The binder covers an exposed stretch of β-strand on the target, along with nearby helices and loops. The target is the UPF0235 protein Lisr_2582 from Legionellales, and the binder is a 124-residue nanobody, numbered sequentially rather than by an antibody scheme. Every structure and binding outcome here is computed, not measured.

Target: MSSQADNDWYKILTDGIELFLYIKPGSKKNEIIGLHAGKLKIKVNSPPQEGKANKVLIKFLSSKCNIPRSRFILRKGENSRIKTLFIHCEPRQIFSALKKDLLNL

Starting binder: EVQLVESGGGLVRAGGSLRLSCAASLRTFSSNYKGAGWFRQDPGKEREFVAAINLDGSFTSYPDSVKGRFTISKDNARNAVYLQMNNLKPEDTAVYYCAVTSEEFFSESSMDYWGQGTQVTVSS

Co-folded model of the target and the binder:
Amino acid sequence: MSSQADNDWYKILTDGIELFLYIKPGSKKNEIIGLHAGKLKIKVNSPPQEGKANKVLIKFLSSKCNIPRSRFILRKGENSRIKTLFIHCEPRQIFSALKKDLLNL
Amino acid sequence: EVQLVESGGGLVRAGGSLRLSCAASLRTFSSNYKGAGWFRQDPGKEREFVAAINLDGSFTSYPDSVKGRFTISKDNARNAVYLQMNNLKPEDTAVYYCAVTSEEFFSESSMDYWGQGTQVTVSS
């Protein structure tokens, strides 16, 4: 049995944190919805077209977590709703920034 | 206007090493560009990051699949970026592209200029 199910939406690495995201474009606002199938579900205020949602997503998370955009690398999912996003940061910065959003769900 | 030229690809046996080079044809690395990276692409799949470096030297980043085996480096005086690939595995077989960005973050769509690609083939 794996205890990893509770941590499916992230992976802590030596130099930061990988987030596993499910992105829903076409929303009226940027919003973290909660967990869905082990991924962090985020609505973004962007057309569904390639690249546009990615920039909006990164700008949103950068502002929400107070982490410069230069620390963000989209590792997988450029043209997919399922994305792997690496952030060069202390993982606690992510957990602290998202604590309220995850508790409300 | 900027041309990126990859070199150093080829056929190698599993466990072997290759060093890829990516050189700019003009003096453009140091003016407006903030980052460089290497991507690879399997046929029929999207490109994925393999290595990224800030051109100010502040950090490098790698996915787990290559961490500890691949090393990205830069030489600003020569406007070049390199990828040292050690302990190569058949799953590393791909076309490898270098790219540079003026954007603050790294993604396939944030890249301003791309190389033409160099084939790396790892045989068992």

Each variant is compared with the parent sequence, meaning the best design so far.

## Position 52

The first replacement is A to V at position 52, in CDR2, where alanine only grazes the target's I73. With valine, predicted affinity moves upward, and this variant becomes the parent sequence.

V52 rests against I73, so its extra methyl groups probably fill a hydrophobic gap. Elsewhere, the binder's S109 settles against target E78, while its D64 loses a salt bridge to target K11 and its E104 loses packing against target S70.

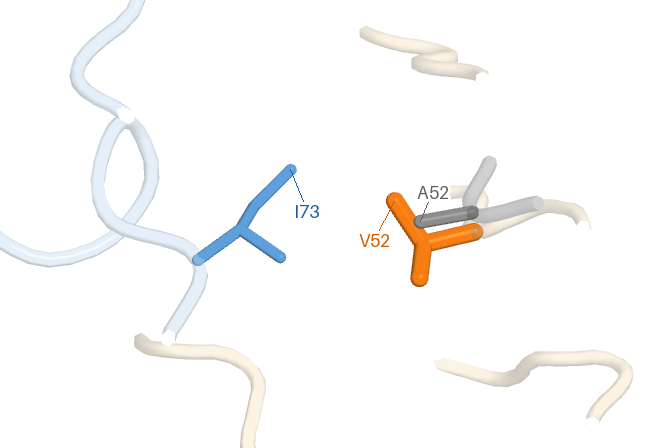
A to V at position 52 beside I73, with the old side chain gray, the new one orange and target residues blue. These views use one predicted model apiece and draw its polar contacts as dashes; only those that persist from model to model count as bonds in the text.

## Position 59

Next comes F to H at position 59, whose CDR2 ring lies against the target's I73 and H88. The modelled interface becomes weaker.

Histidine keeps H88 but loses I73. A smaller, more polar ring is likely a poorer cover for that hydrocarbon side chain.

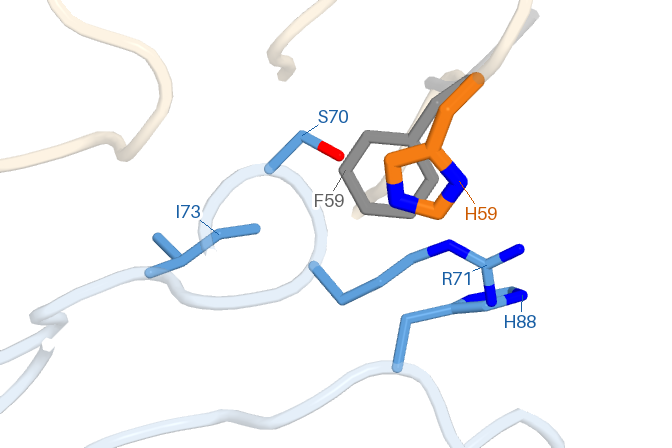
F to H at position 59, with target S70, R71, I73 and H88.

## Positions 28, 104 and 111

This variant combines T to S at position 28, E to S at position 104 and M to I at position 111. Of these, only E104, in CDR3, touches the target steadily: it lies against R69, forms a salt bridge with it, and makes a backbone hydrogen bond with S70. Predicted binding trails that of the parent sequence.

S104 keeps the backbone bond and trades the salt bridge for a hydrogen bond, while the binder's S109 loses its packing against target E78. The missing charge may matter, but the other replacements could also be responsible.

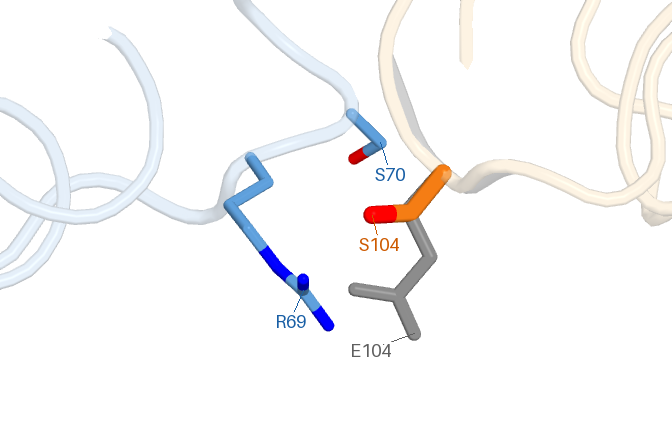
E to S at position 104, with target R69 and S70.

## Position 107

Here the replacement is S to N at position 107, a CDR3 residue tucked against the target's L74. Computed affinity decreases sharply.

The binder can no longer be placed reliably, leaving no contacts to read. Asparagine may be too large and polar for this spot beside a leucine.

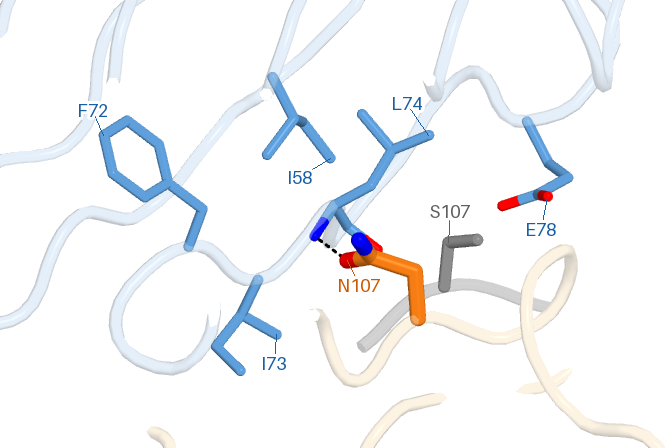
S to N at position 107, with target I58, F72, I73, L74 and E78.

## Positions 59, 103 and 109

The replacements are F to Y at position 59, E to D at position 103 and S to Y at position 109. On the target, F59 covers I73 and H88, E103 forms a salt bridge with K55, and S109 hydrogen-bonds to E78. Predicted affinity moves far downward.

No dependable binding arrangement emerges. A shorter acid might fall short of K55, or either tyrosine might crowd its neighbours, but these possibilities cannot be separated.

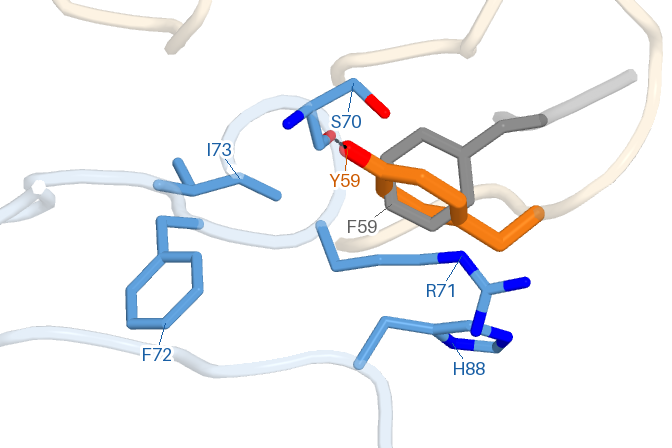
F to Y at position 59, with target S70, R71, F72, I73 and H88.

## Position 107 with lysine

This variant makes S to K at position 107, where serine meets target L74. The interface is expected to become much weaker.

Again the binder's placement is uncertain. Although the target's acidic E78 is nearby, the results with lysine and asparagine both suggest too little room for a longer polar side chain.

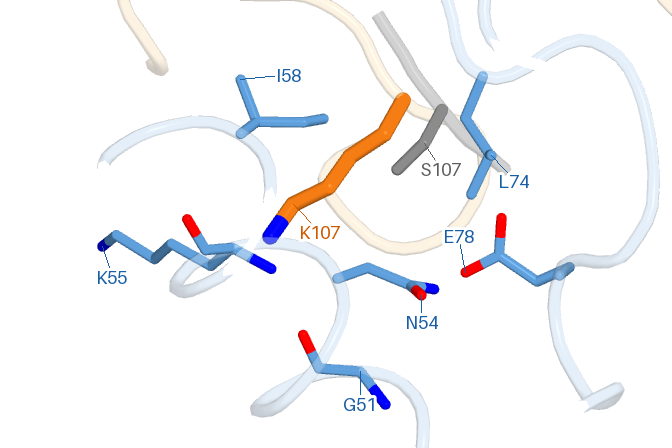
S to K at position 107, laid onto the parent's pose, with target G51, N54, K55, I58, L74 and E78.

## Position 106

The replacement is F to W at position 106. Phenylalanine lies on the target's I73, while its backbone hydrogen-bonds to those of F72 and L74, as in a β-sheet. Predicted binding resembles that of the parent sequence, which is retained.

Tryptophan preserves these contacts and adds a hydrogen bond to the backbone of target S70. The larger ring apparently fits, though its new bond may only repay the cost of displacing water.

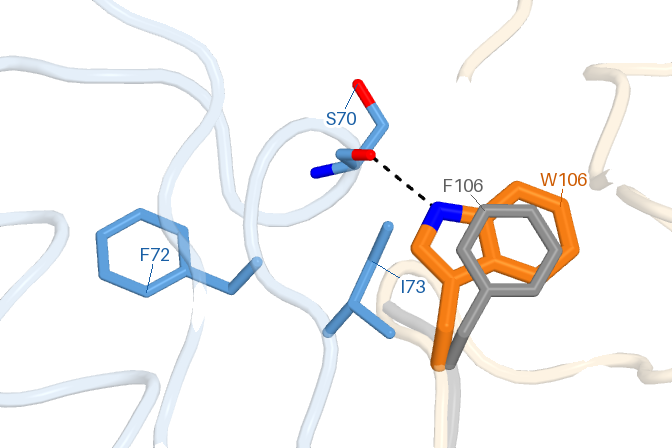
F to W at position 106, with target S70, F72 and I73.

## Positions 105, 106 and 109

This variant joins F to Y at position 105, F to S at position 106 and S to D at position 109. On the target, F105 touches K55, I58 and R69, F106 covers I73, and S109 bonds to E78. Computed affinity falls steeply.

The complex is too uncertain to inspect. Removing a ring from target I73 and putting an acid beside target E78 are both plausible causes, though neither is isolated.

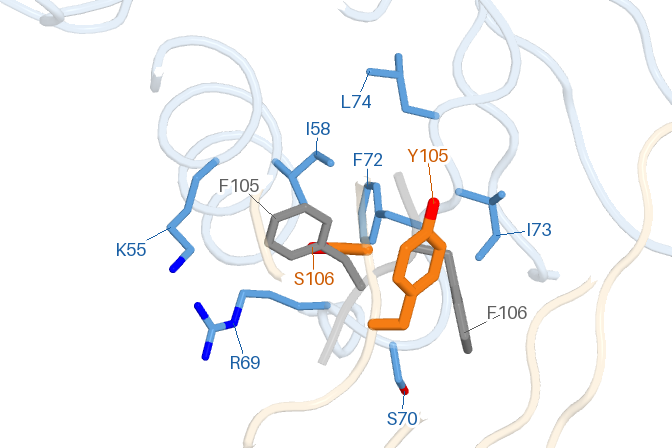
F to S at position 106 and F to Y at position 105, with target K55, I58, R69, S70, F72, I73 and L74.

## Position 107 with alanine

Now the replacement is S to A at position 107, again where serine touches target L74. Predicted affinity moves upward, and the variant becomes the parent sequence.

Alanine keeps the same contact. Serine's hydroxyl had no steady hydrogen bond with the target, so removing it probably avoids burying a polar group against leucine, without adding bulk.

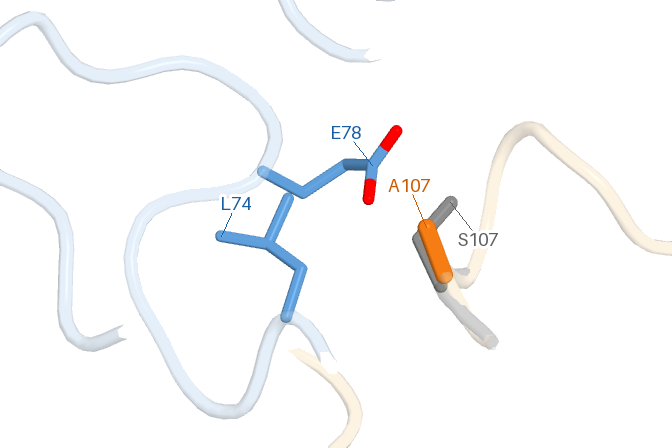
S to A at position 107, with target L74 and E78.

## Positions 104, 108 and 111

The replacements are E to S at position 104, E to M at position 108 and M to I at position 111. E104 engages target R69 and S70, E108 lies against target E78 despite their like charges, and M111 has no steady contact. The modelled interface becomes weaker.

M108 removes the charge clash while keeping the packing and backbone hydrogen bond to E78, but S104 loses R69. Any relief from repulsion seems outweighed by the other changes.

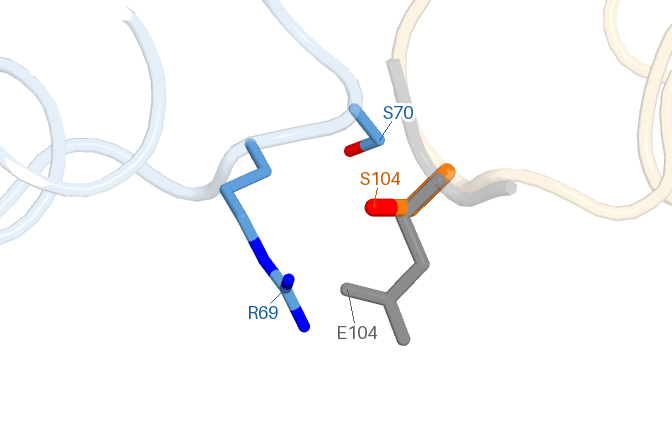
E to S at position 104, with target R69 and S70.

## Position 106 with isoleucine

Here the replacement is F to I at position 106, whose ring covers target I73. Predicted binding trails far behind that of the parent sequence.

I106 retains phenylalanine's contacts, and the binder's F49 gains one with target R75, but its E104 loses the backbone bond to target S70. A branched side chain may seat the loop less well than a flat ring.

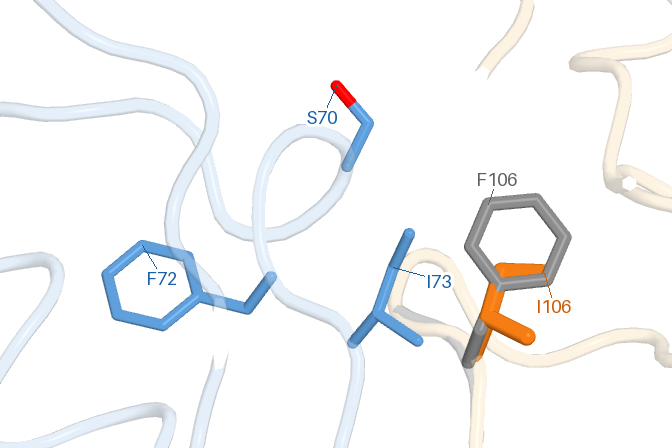
F to I at position 106, with target S70, F72 and I73.

## Position 61

This variant makes S to T at position 61, a CDR2 residue hydrogen-bonded to target R75. Computed affinity decreases relative to the parent sequence.

Threonine keeps that bond, adds one to target D15, and touches target I73 and F86. These contacts do not explain the decline: more contacts need not mean a better fit.

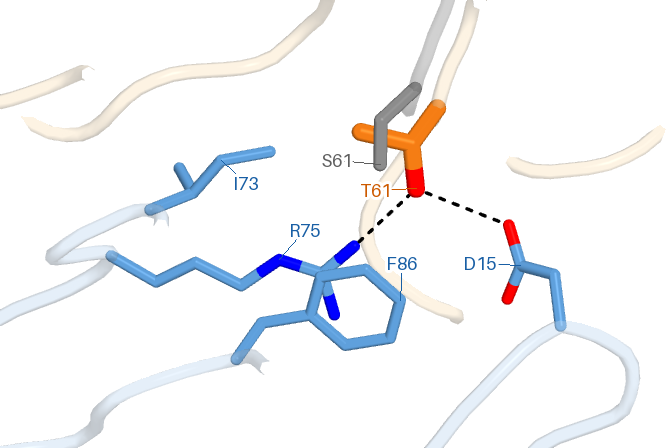
S to T at position 61, with target D15, I73, R75 and F86.

## Positions 59, 61 and 105

The replacements are F to T at position 59, S to W at position 61 and F to K at position 105. On the target, F59 covers I73 and H88, S61 bonds to R75, and F105 touches K55, I58 and R69. Predicted affinity drops a long way.

The binder finds no trustworthy position. Lost rings, bulk at position 61 and a positive charge near the target's K55 and R69 could each contribute.

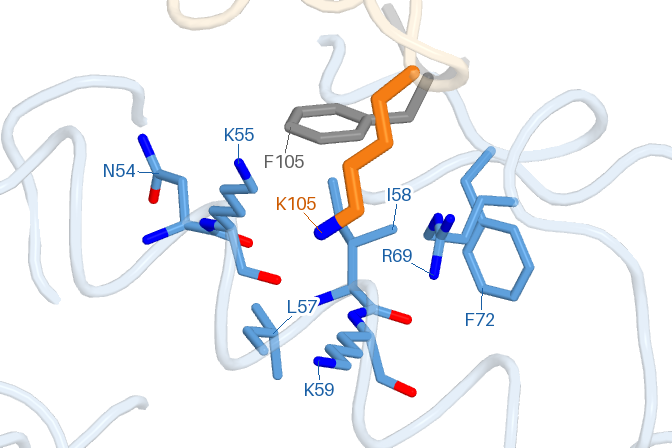
F to K at position 105, laid onto the parent's pose, with target N54, K55, L57, I58, K59, R69 and F72.

## Positions 104, 108 and 111 revisited

This variant combines E to S at position 104, E to L at position 108 and M to I at position 111. As before, E104 pairs with target R69, E108 sits against target E78, and M111 has no steady partner. The interface is expected to become weaker.

S104 hydrogen-bonds to R69, L108 stays against E78 without repulsion, and the binder's F49 gains contact with target R75. S104 and I111 have so far always appeared together, so either could underlie their shared decline.

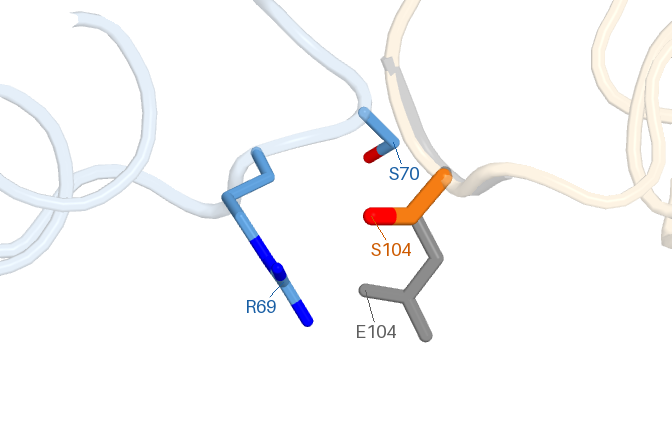
E to S at position 104, with target R69 and S70.

## Positions 58, 104 and 105

The replacements are S to G at position 58, E to S at position 104 and F to Y at position 105. S58 has no steady contact, E104 engages target R69 and S70, and F105 touches target K55, I58 and R69. Predicted binding surpasses that of the parent sequence, and all three are carried forward.

Y105 keeps the ring's contacts, G58 makes no steady ones, and S104 merely brushes R69 and S70. The contacts do not explain the gain, and no single replacement can be credited. The R69 salt bridge does appear dispensable here, which casts some suspicion on I111 in the earlier variants.

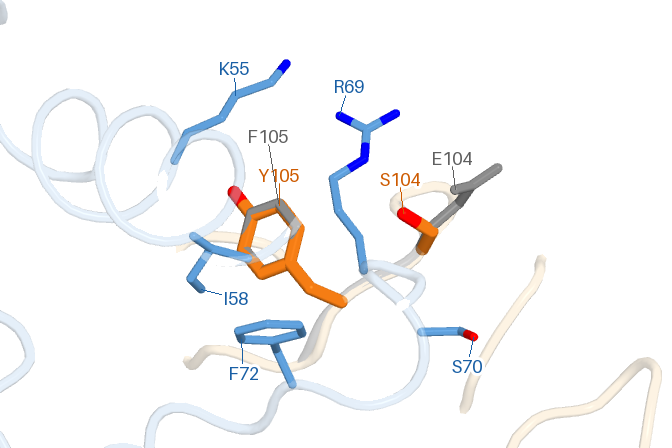
F to Y at position 105 and E to S at position 104, with target K55, I58, R69, S70 and F72.

## Position 106 in the new parent

The replacement F to I at position 106 returns, with phenylalanine still covering target I73. Computed affinity decreases relative to the parent sequence.

I106 again keeps the local contacts. The binder's F49 and F59 gain contacts with target R75 and R71, respectively, while its E46 loses hydrogen bonds to the backbone of target G77 and E78. In both backgrounds, isoleucine seems to shift the fit beyond its own position.

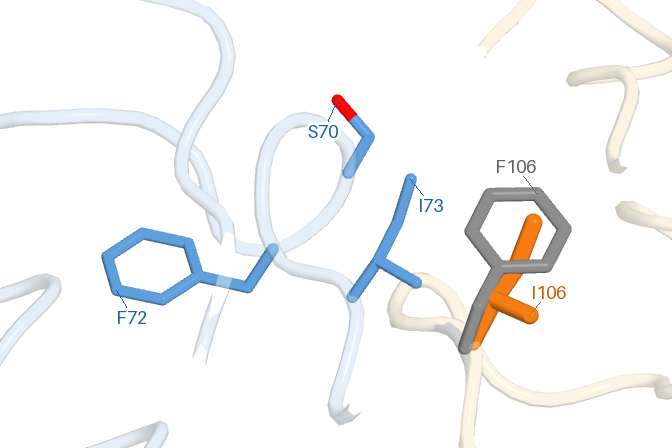
F to I at position 106, with target S70, F72 and I73.

## What the target asks of a binder

The best design carries V52, G58, S104, Y105 and A107. Its modelled interface is confident, and it is predicted to bind far better than the starting nanobody.

Final binder: EVQLVESGGGLVRAGGSLRLSCAASLRTFSSNYKGAGWFRQDPGKEREFVAVINLDGGFTSYPDSVKGRFTISKDNARNAVYLQMNNLKPEDTAVYYCAVTSESYFAESSMDYWGQGTQVTVSS

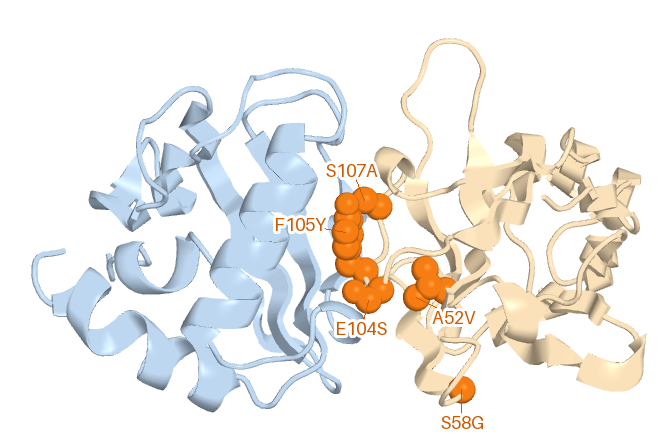
The final complex, with the target pale blue, the binder pale orange and side chains that differ from the start as orange spheres.

The predictions favor a binder that pairs its CDR3 backbone with the target's F72 and L74 and surrounds target I73 with hydrophobic side chains: F49, V52, F59 and an aromatic ring, F or W, at position 106. They favor a small nonpolar residue at position 107 against target L74, and are compatible with F or Y at position 105 against target K55, I58 and R69.

Polar contacts border this core. The best design has salt bridges from its D64, K67 and E103 to target K11, D15 and K55, respectively, and hydrogen bonds from S61 and Y62 to target R75 and from E46, E108 and S109 to target E78.

The predictions argue against longer polar side chains at position 107, isoleucine at 106, histidine at 59 and threonine at 61. Around this strand, they seem to reward a snug fit more than additional hydrogen bonds.